# Fitting a nanobody to an acyl-CoA thioesterase

The starting design is a 122-residue nanobody that lays its CDR3 loop along a strand of its target, an acyl-CoA thioesterase from the Bacteroidota/Chlorobiota group. The structures are computed, and each swap's effect is inferred from them rather than measured.

Target: MGVAYHTHYLDYFEEARTEALRSVGLPYKSLEDGGIIMPVVEATLRYRASAYYDDLLEIETVFAELPRVRVPIDYTVRRTGEEAVLATGRVVLCFVDTERGRPVPAPEVVRAAFETAAEAA

Starting nanobody: QVQLQESGGGLVQAGGSLRLSCAASGTISKNYDMGWYRQAPGKERELVASINAKGGTDYADSVKGRFTISRDNAKNTVYLQMNSLKPEDTAVYYCAVRELFLEGGLRFRSYWGQGTQVTVSS

Computed backbone of the complex, before any changes:
């Protein structure tokens, strides 16, 4: 299948992690307002089967550990209603203090939000 | 798995109103968010409104004051009341549900509806 469908997975992952962060009370805008951005430092994809333009996709997003220095996130892509895995991915983000322009450990607000979300789960 | 059933789209004149509904069925965790996204031709899909399990809401700037999201937890249904519609609101509107659970880490599952067309004529 066309290369265009394969490049969409990274966009789907970004959308999924953006909404996951919103769910735990960390919309990207609030982090940016506090002077923190989360750039990607690594991305890995493994393709298992093709997906087509009209497919409805389900994205599962997993934070295996609470953030400390980096944020590794695992993704699994399935077609809605199907058990077969279409693709998997791993994206690693870091935290950068925009005033200093350097990486920093996960801010306390981030760690607290993830701890609270894990307790509520 | 969660399945989403959307309804309420259609054709309406500018200044009119529509109410979208989305019912979630199947096994769903206790902690989930619901929301509406839209995609116009040639544009990226954008968040319109979301509502979390506790009733907290978020709206795109372009719809604040005109659209209202609400949910009925007993029916696992989310609603979008769309007032003062403009031609710019023309899009396919998608319902989304996002589950959160703890299973080998903090895990999120996102489910999407098939979409319902909203067309606002001038």
């Amino acid at each position: 299948m066309g290369v265009a469908y394969h490049t969409h997975y990274l966009d789907y992952f970004e959308e999924a992690r953006t909404e996951a962060l919103r769910s735990v009370g960390l919309p990207y805008k609030s982090l940016e307002d506090g002077g923190i951005i989360m750039p990607v430092v690594e991305a890995t994809l493994r393709y298992r089967a093709s997906a087509y333009y009209d497919d409805l996709l389900e994205i599962e997003t997993v934070f295996a550990e609470l953030p400390r220095v980096r944020v590794p996130i695992d993704y699994t892509v399935r077609r809605t209603g199907e058990e077969a895995v279409l693709a998997t991915g791993r994206v690693v983000l870091c935290f950068v203090d925009t005033e200093r322009g350097r990486p920093v450990p996960a801010p306390e607000v981030v760690r607290a939000a993830f701890e609270t979300a894990a307790e509520a789960a | 798995q969660v399945q989403l059933q959307e309804s309420g789209g259609g054709l309406v004149q500018a200044g009119g109103s529509l109410r979208l509904s989305c019912a979630a069925s199947g096994t769903i965790s206790k902690n989930y968010d619901m929301g509406w996204y839209r995609q116009a031709p040639g544009k990226e899909r954008e968040l319109v409104a979301s509502i979390n399990a506790k009733g907290g809401t978020d709206y795109a700037d372009s719809v604040k004051g005109r659209f209202t999201i609400s949910r009925d937890n007993a029916k696992n249904t989310v609603y979008l009341q769309m007032n003062s519609l403009k031609p710019e609101d023309t899009a396919v509107y998608y319902c989304a549900v996002r589950e959160l659970f703890l299973e080998g880490g903090l895990r999120f599952r996102s489910y999407w509806g098939q979409g319902t067309q909203v067309t606002v004529s001038s």

Numbering is sequential along each chain and follows no antibody scheme. The binder's Leu106 and Phe108 form backbone hydrogen bonds with target Phe63 and Thr61, while their side chains rest against neighboring helices. Binder Asp33, Tyr37, Arg45 and Asp58 meet a polar helical face formed by target Glu15, Glu19, Arg22 and Ser23.

## Mutant 1

Q: In CDR3, Gly104 grazes target Val62 and Ala64, while Arg107 lies against Val62 and forms a salt bridge with Glu60. What does Gly104→Asp/Arg107→Thr do?

A: The pair is predicted to be tolerated, with no real change, so the starting design stays. Asp104 remains peripheral, and Thr107 still contacts both of arginine's partners. This salt bridge appears dispensable.

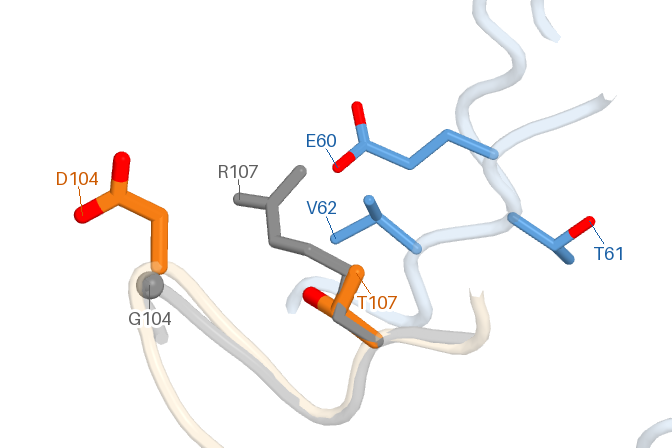
Gly104→Asp/Arg107→Thr with target Glu60, Thr61 and Val62, showing old side chains in gray, new ones in orange and target residues in blue. Each close-up shows one of several predicted models, with close polar atoms joined by dashes; the text follows the consensus of the predictions, so the two can differ.

## Mutant 2

Q: Near the end of CDR3, Ser110 brushes target Glu58 and Ile59, and Tyr111 just reaches Glu58. How does Ser110→Arg/Tyr111→Pro fare?

A: It is predicted to be severely damaging and is dropped. The nanobody has no reliable placement. Proline may distort the backbone beside the target strand, though arginine could also be responsible.

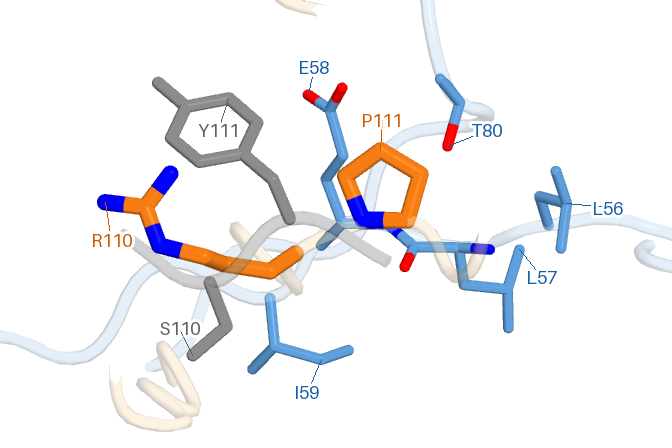
Ser110→Arg/Tyr111→Pro laid onto the earlier design's pose, beside target Leu56 through Ile59 and Thr80.

## Mutant 3

Q: In CDR3, Arg98 forms a salt bridge with target Glu19 and a hydrogen bond with Ser23, while Leu106 nestles against target Phe114 and Ala117. What follows from Arg98→Lys/Leu106→Gln?

A: Heavy damage is predicted, and neither swap is kept. No dependable complex emerges. Lysine's shorter reach or glutamine's polarity in a hydrophobic patch could explain this, but the two cannot be separated.

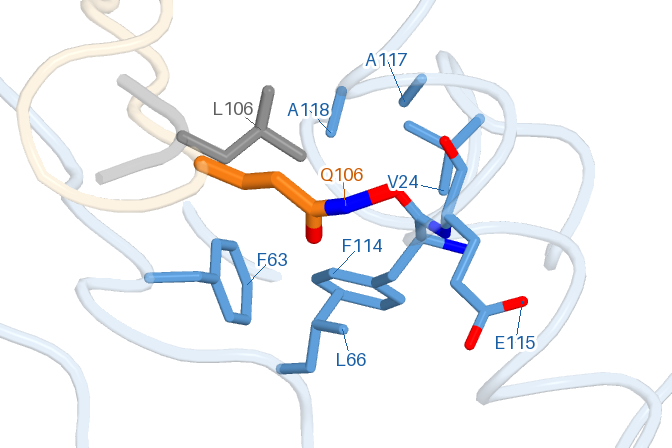
Leu106→Gln among target residues including Phe63, Phe114 and Ala117.

## Mutant 4

Q: CDR3's Arg109 lies along target Glu60 and pairs with its charge. What is the effect of Arg109→Gly?

A: The swap is predicted to be highly damaging and is discarded. The binding arrangement becomes uncertain, probably because glycine both removes the salt bridge and loosens the backbone next to the paired strand.

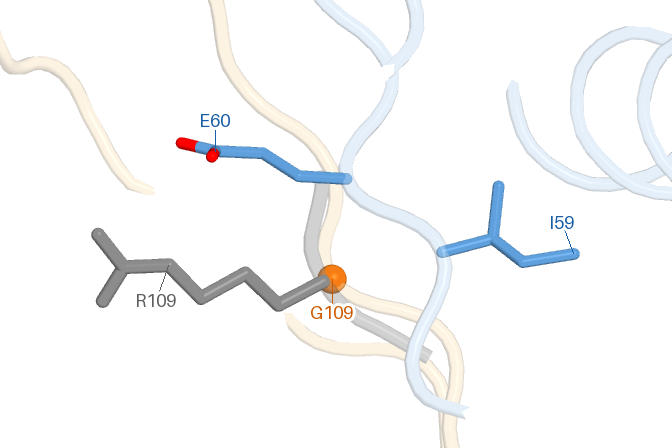
Arg109→Gly beside target Ile59 and Glu60.

## Mutant 5

Q: Leu102 in CDR3 skims Ala118 and Ala121 at the target's C-terminal end. How does Leu102→Met compare?

A: It is predicted to be roughly neutral, leaving the starting design in place. Methionine sits more closely against both alanines, but that extra contact seems to add little.

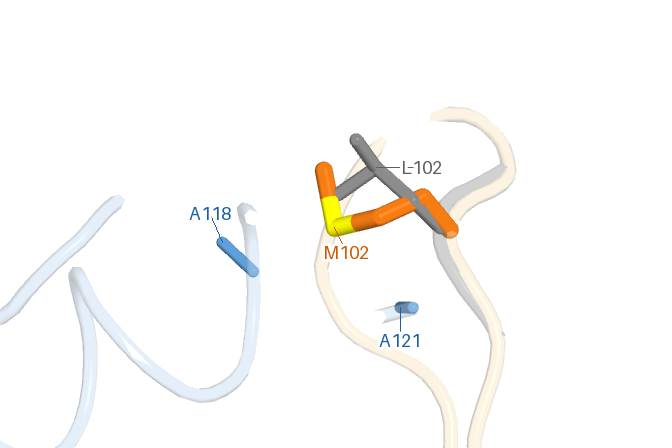
Leu102→Met with target Ala118 and Ala121.

## Mutant 6

Q: Binder Leu106 pairs its backbone with target Phe63 and sets its side chain against Phe114 and Ala117. What happens with Leu106→Asp?

A: This mutant is predicted to be very damaging and is set aside. It finds no convincing position on the target. The likely cause is the cost of pulling a charged group out of water and into a nonpolar patch.

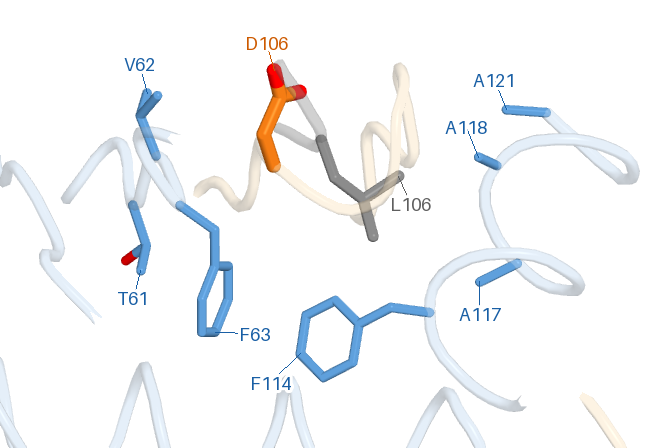
Leu106→Asp near target Phe63, Phe114, Ala117 and Ala118.

## Mutant 7

Q: In CDR3, Phe101 grazes target Ala121, Arg107 contacts target Glu60 and Val62, and Ser110 brushes target Glu58 and Ile59. What comes of Phe101→Leu/Arg107→His/Ser110→Leu?

A: Together they are predicted to be advantageous, and this becomes the best design so far. His107 hydrogen-bonds to Glu60 and still meets Val62, while both new leucines make only slight contact.

Binder Tyr94, Leu100 and Leu106 gain contacts with target Leu56, Ala121 and Ala118, respectively, as Asp33, Tyr37 and Arg45 each lose one with the polar helix. The nanobody may have settled differently, and no single swap can take the credit.

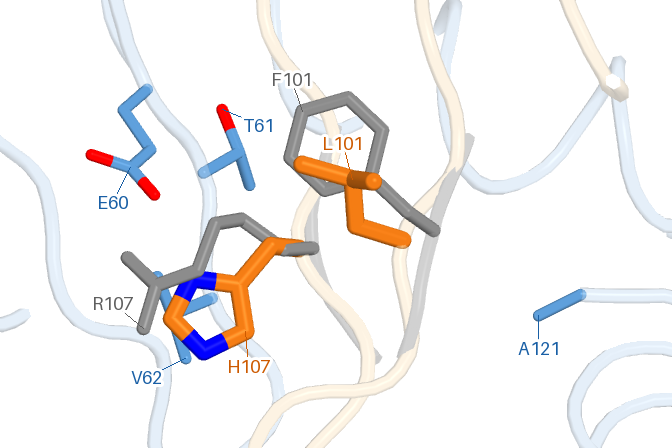
Arg107→His and Phe101→Leu with target Glu60, Thr61, Val62 and Ala121.

## Mutant 8

Q: CDR3's Leu100 now rests on target Ala121. What does Leu100→Ile do?

A: The prediction is advantageous, and the swap is carried forward. Ile100 leaves Ala121 and only grazes target Ser23, while binder Leu106 loses its contact with Ala118. These contacts do not explain the gain.

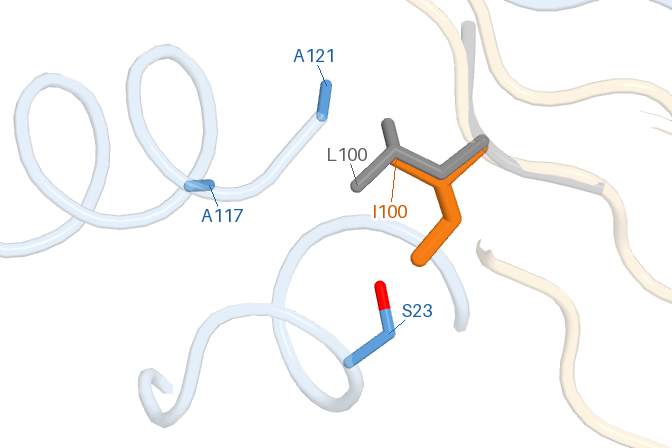
Leu100→Ile with target Ser23, Ala117 and Ala121.

## Mutant 9

Q: Binder Leu106 still bonds to the backbone of target Phe63 and leans on Phe114 and Ala117. How does Leu106→Gly turn out?

A: It is predicted to be severely damaging, so leucine stays. The complex cannot be modelled with confidence. Glycine could in principle make the same backbone bond, suggesting that leucine's hydrophobic bulk or its steadier backbone is needed too.

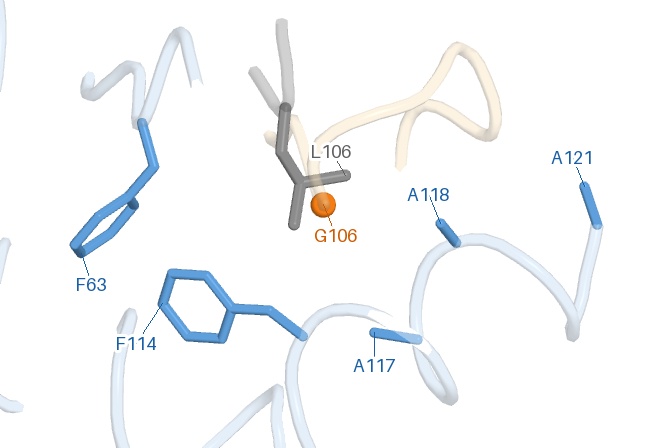
Leu106→Gly facing target Phe63, Phe114 and nearby alanines.

## Mutant 10

Q: In the best design so far, Leu110 shares a backbone hydrogen bond with target Ile59. What about Leu110→Ile?

A: This swap is predicted to be damaging and is not kept. Ile110 loses the bond and only skims target Glu58 and Ile59. Binder Tyr37 and Leu47 gain helix contacts, but Leu106 parts from target Phe114, and Trp112 from target Leu56. Branching close to the backbone may fit poorly here and shift the loop.

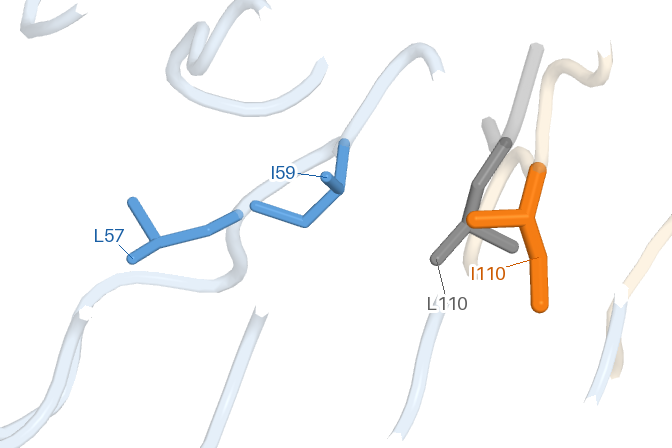
Leu110→Ile beside target Leu57 and Ile59.

## Mutant 11

Q: Binder Leu106 occupies the patch around target Phe114, and Leu110 pairs with target Ile59. What results from Leu106→Phe/Leu110→Lys?

A: The combination is predicted to be strongly damaging, and both leucines remain. Phe106 keeps its backbone bond and contacts target Phe63, Leu66, Phe114 and Ala118. Lys110 trades its backbone bond for a salt bridge with target Glu19. Lost strand pairing or an oversized ring may outweigh the new contacts.

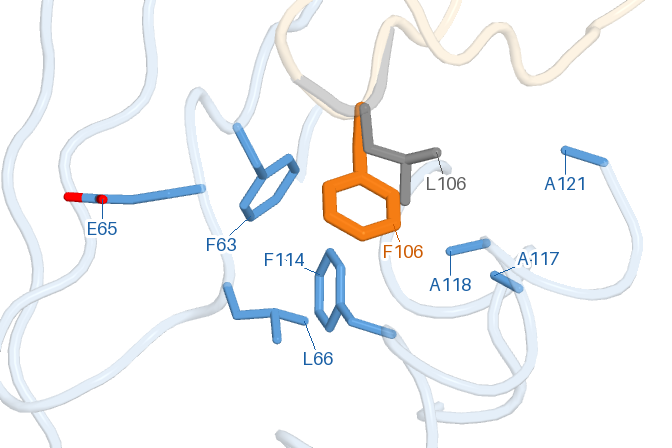
Leu106→Phe among target residues including Phe63, Leu66, Phe114 and Ala118.

## Mutant 12

Q: Binder Arg98 now touches target Glu19 without a salt bridge, and Leu102 skims target Ala118 and Ala121. How does Arg98→Leu/Leu102→Arg fare?

A: Predicted to be advantageous, it becomes the best design so far. Leu98 lies against Glu19, and Arg102 against Ala121. Binder Tyr37 gains a hydrogen bond and packing with Glu19, and Arg45 recovers its salt bridge with target Glu15, although some contacts with target Leu56 and Val24 go. A smaller residue at 98 may let the framework approach the helix, but neither swap is tested alone.

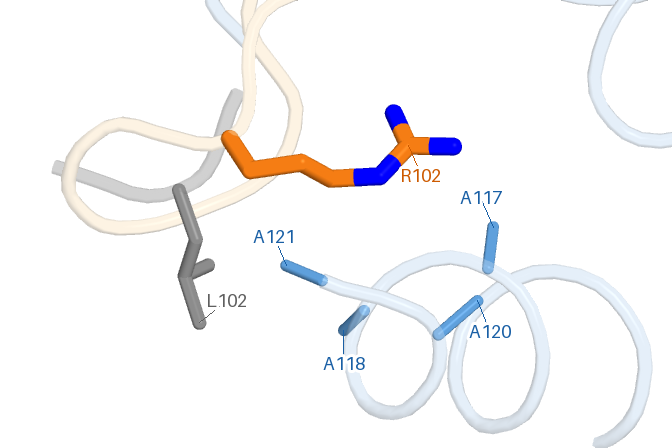
Leu102→Arg with target Ala117, Ala118, Ala120 and Ala121.

## Mutant 13

Q: Asp33 in CDR1 is again hydrogen-bonded to target Ser23. What does Asp33→Glu do?

A: Damage is predicted, so aspartate stays. Glu33 touches Ser23 but loses the hydrogen bond. With the charge unchanged, the extra length probably puts the carboxylate out of position.

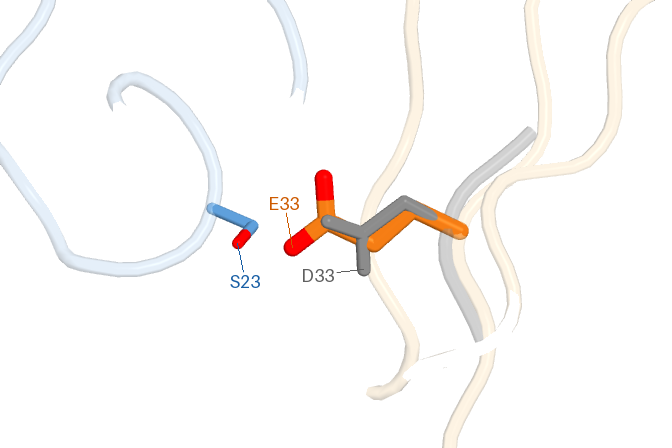
Asp33→Glu next to target Ser23.

## Mutant 14

Q: Binder Leu110 now rests on target Ala16 as well as pairing with Ile59. What is the effect of Leu110→Pro?

A: It is predicted to be highly damaging and is dropped. Pro110 only brushes the target strand, and binder Tyr37, Arg45 and Leu106 each lose a contact. Proline lacks an amide hydrogen and restricts the backbone, which likely breaks the pairing.

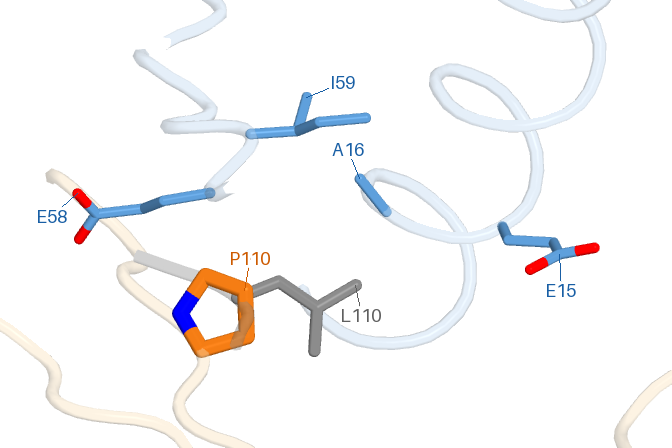
Leu110→Pro with target Glu15, Ala16, Glu58 and Ile59.

## Mutant 15

Q: Binder Asp33 hydrogen-bonds to target Ser23, and Asp58 in CDR2 forms a salt bridge with target Arg22. What follows from Asp33→Glu/Asp58→Glu?

A: The pair is predicted to be damaging and is not adopted. Glu58 keeps the salt bridge and adds packing, while Glu33 again loses its hydrogen bond. Binder Glu103 also comes near the like-charged target Glu60. Since Asp33→Glu is damaging alone, it may account for the result.

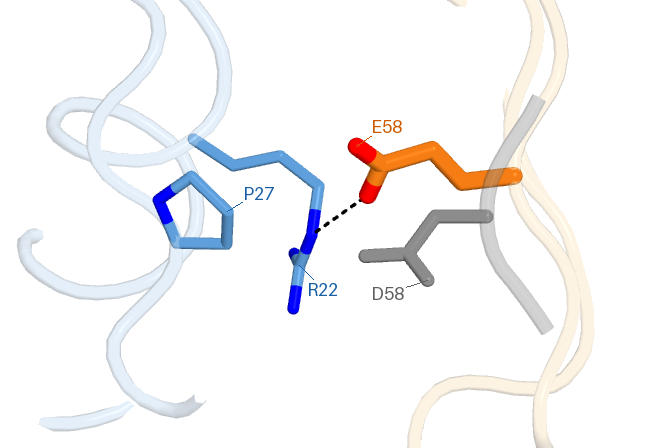
Asp58→Glu with target Arg22 and Pro27.

## What this target wants

The best design overall is mutant 12, carrying Arg98→Leu/Leu100→Ile/Phe101→Leu/Leu102→Arg/Arg107→His/Ser110→Leu. It is predicted to be far better than the start, with a confidently modelled interface.

Final nanobody: QVQLQESGGGLVQAGGSLRLSCAASGTISKNYDMGWYRQAPGKERELVASINAKGGTDYADSVKGRFTISRDNAKNTVYLQMNSLKPEDTAVYYCAVLEILREGGLHFRLYWGQGTQVTVSS

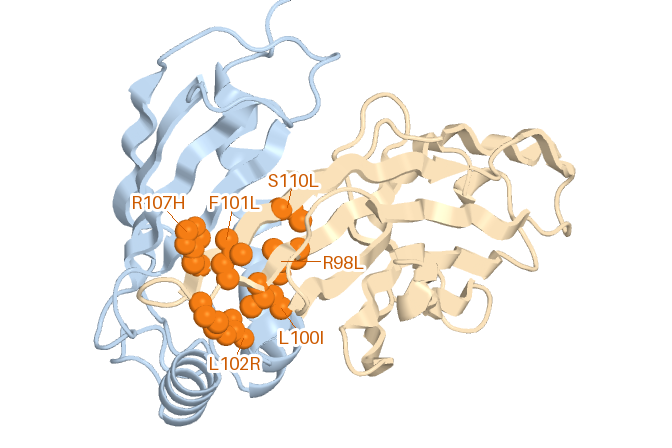
The whole final complex, with the target pale blue, the binder pale orange and side chains that differ from the start as orange spheres.

The predictions favor a CDR3 that pairs with the target's strand, joining the backbones of binder residues 106, 108 and 110 to Phe63, Thr61 and Ile59. Their side chains are hydrophobic: Leu106 fits against target Phe114, Phe108 (never varied) against Ala20, and Leu110 against Ala16. Between them, Arg109 complements the target's acidic Glu58 and Glu60, while position 107 does without arginine.

On the polar helix, they favor a short aspartate at 33 for target Ser23, alongside binder Tyr37, Arg45 and Asp58 facing Glu19, Glu15 and Arg22. Binder positions 98 and 100 to 102 leave more room for change.

They disfavor glycine at 106 or 109, aspartate at 106, proline or isoleucine at 110, and glutamate at 33. Contacts added elsewhere do not appear to make up for disturbed strand pairing.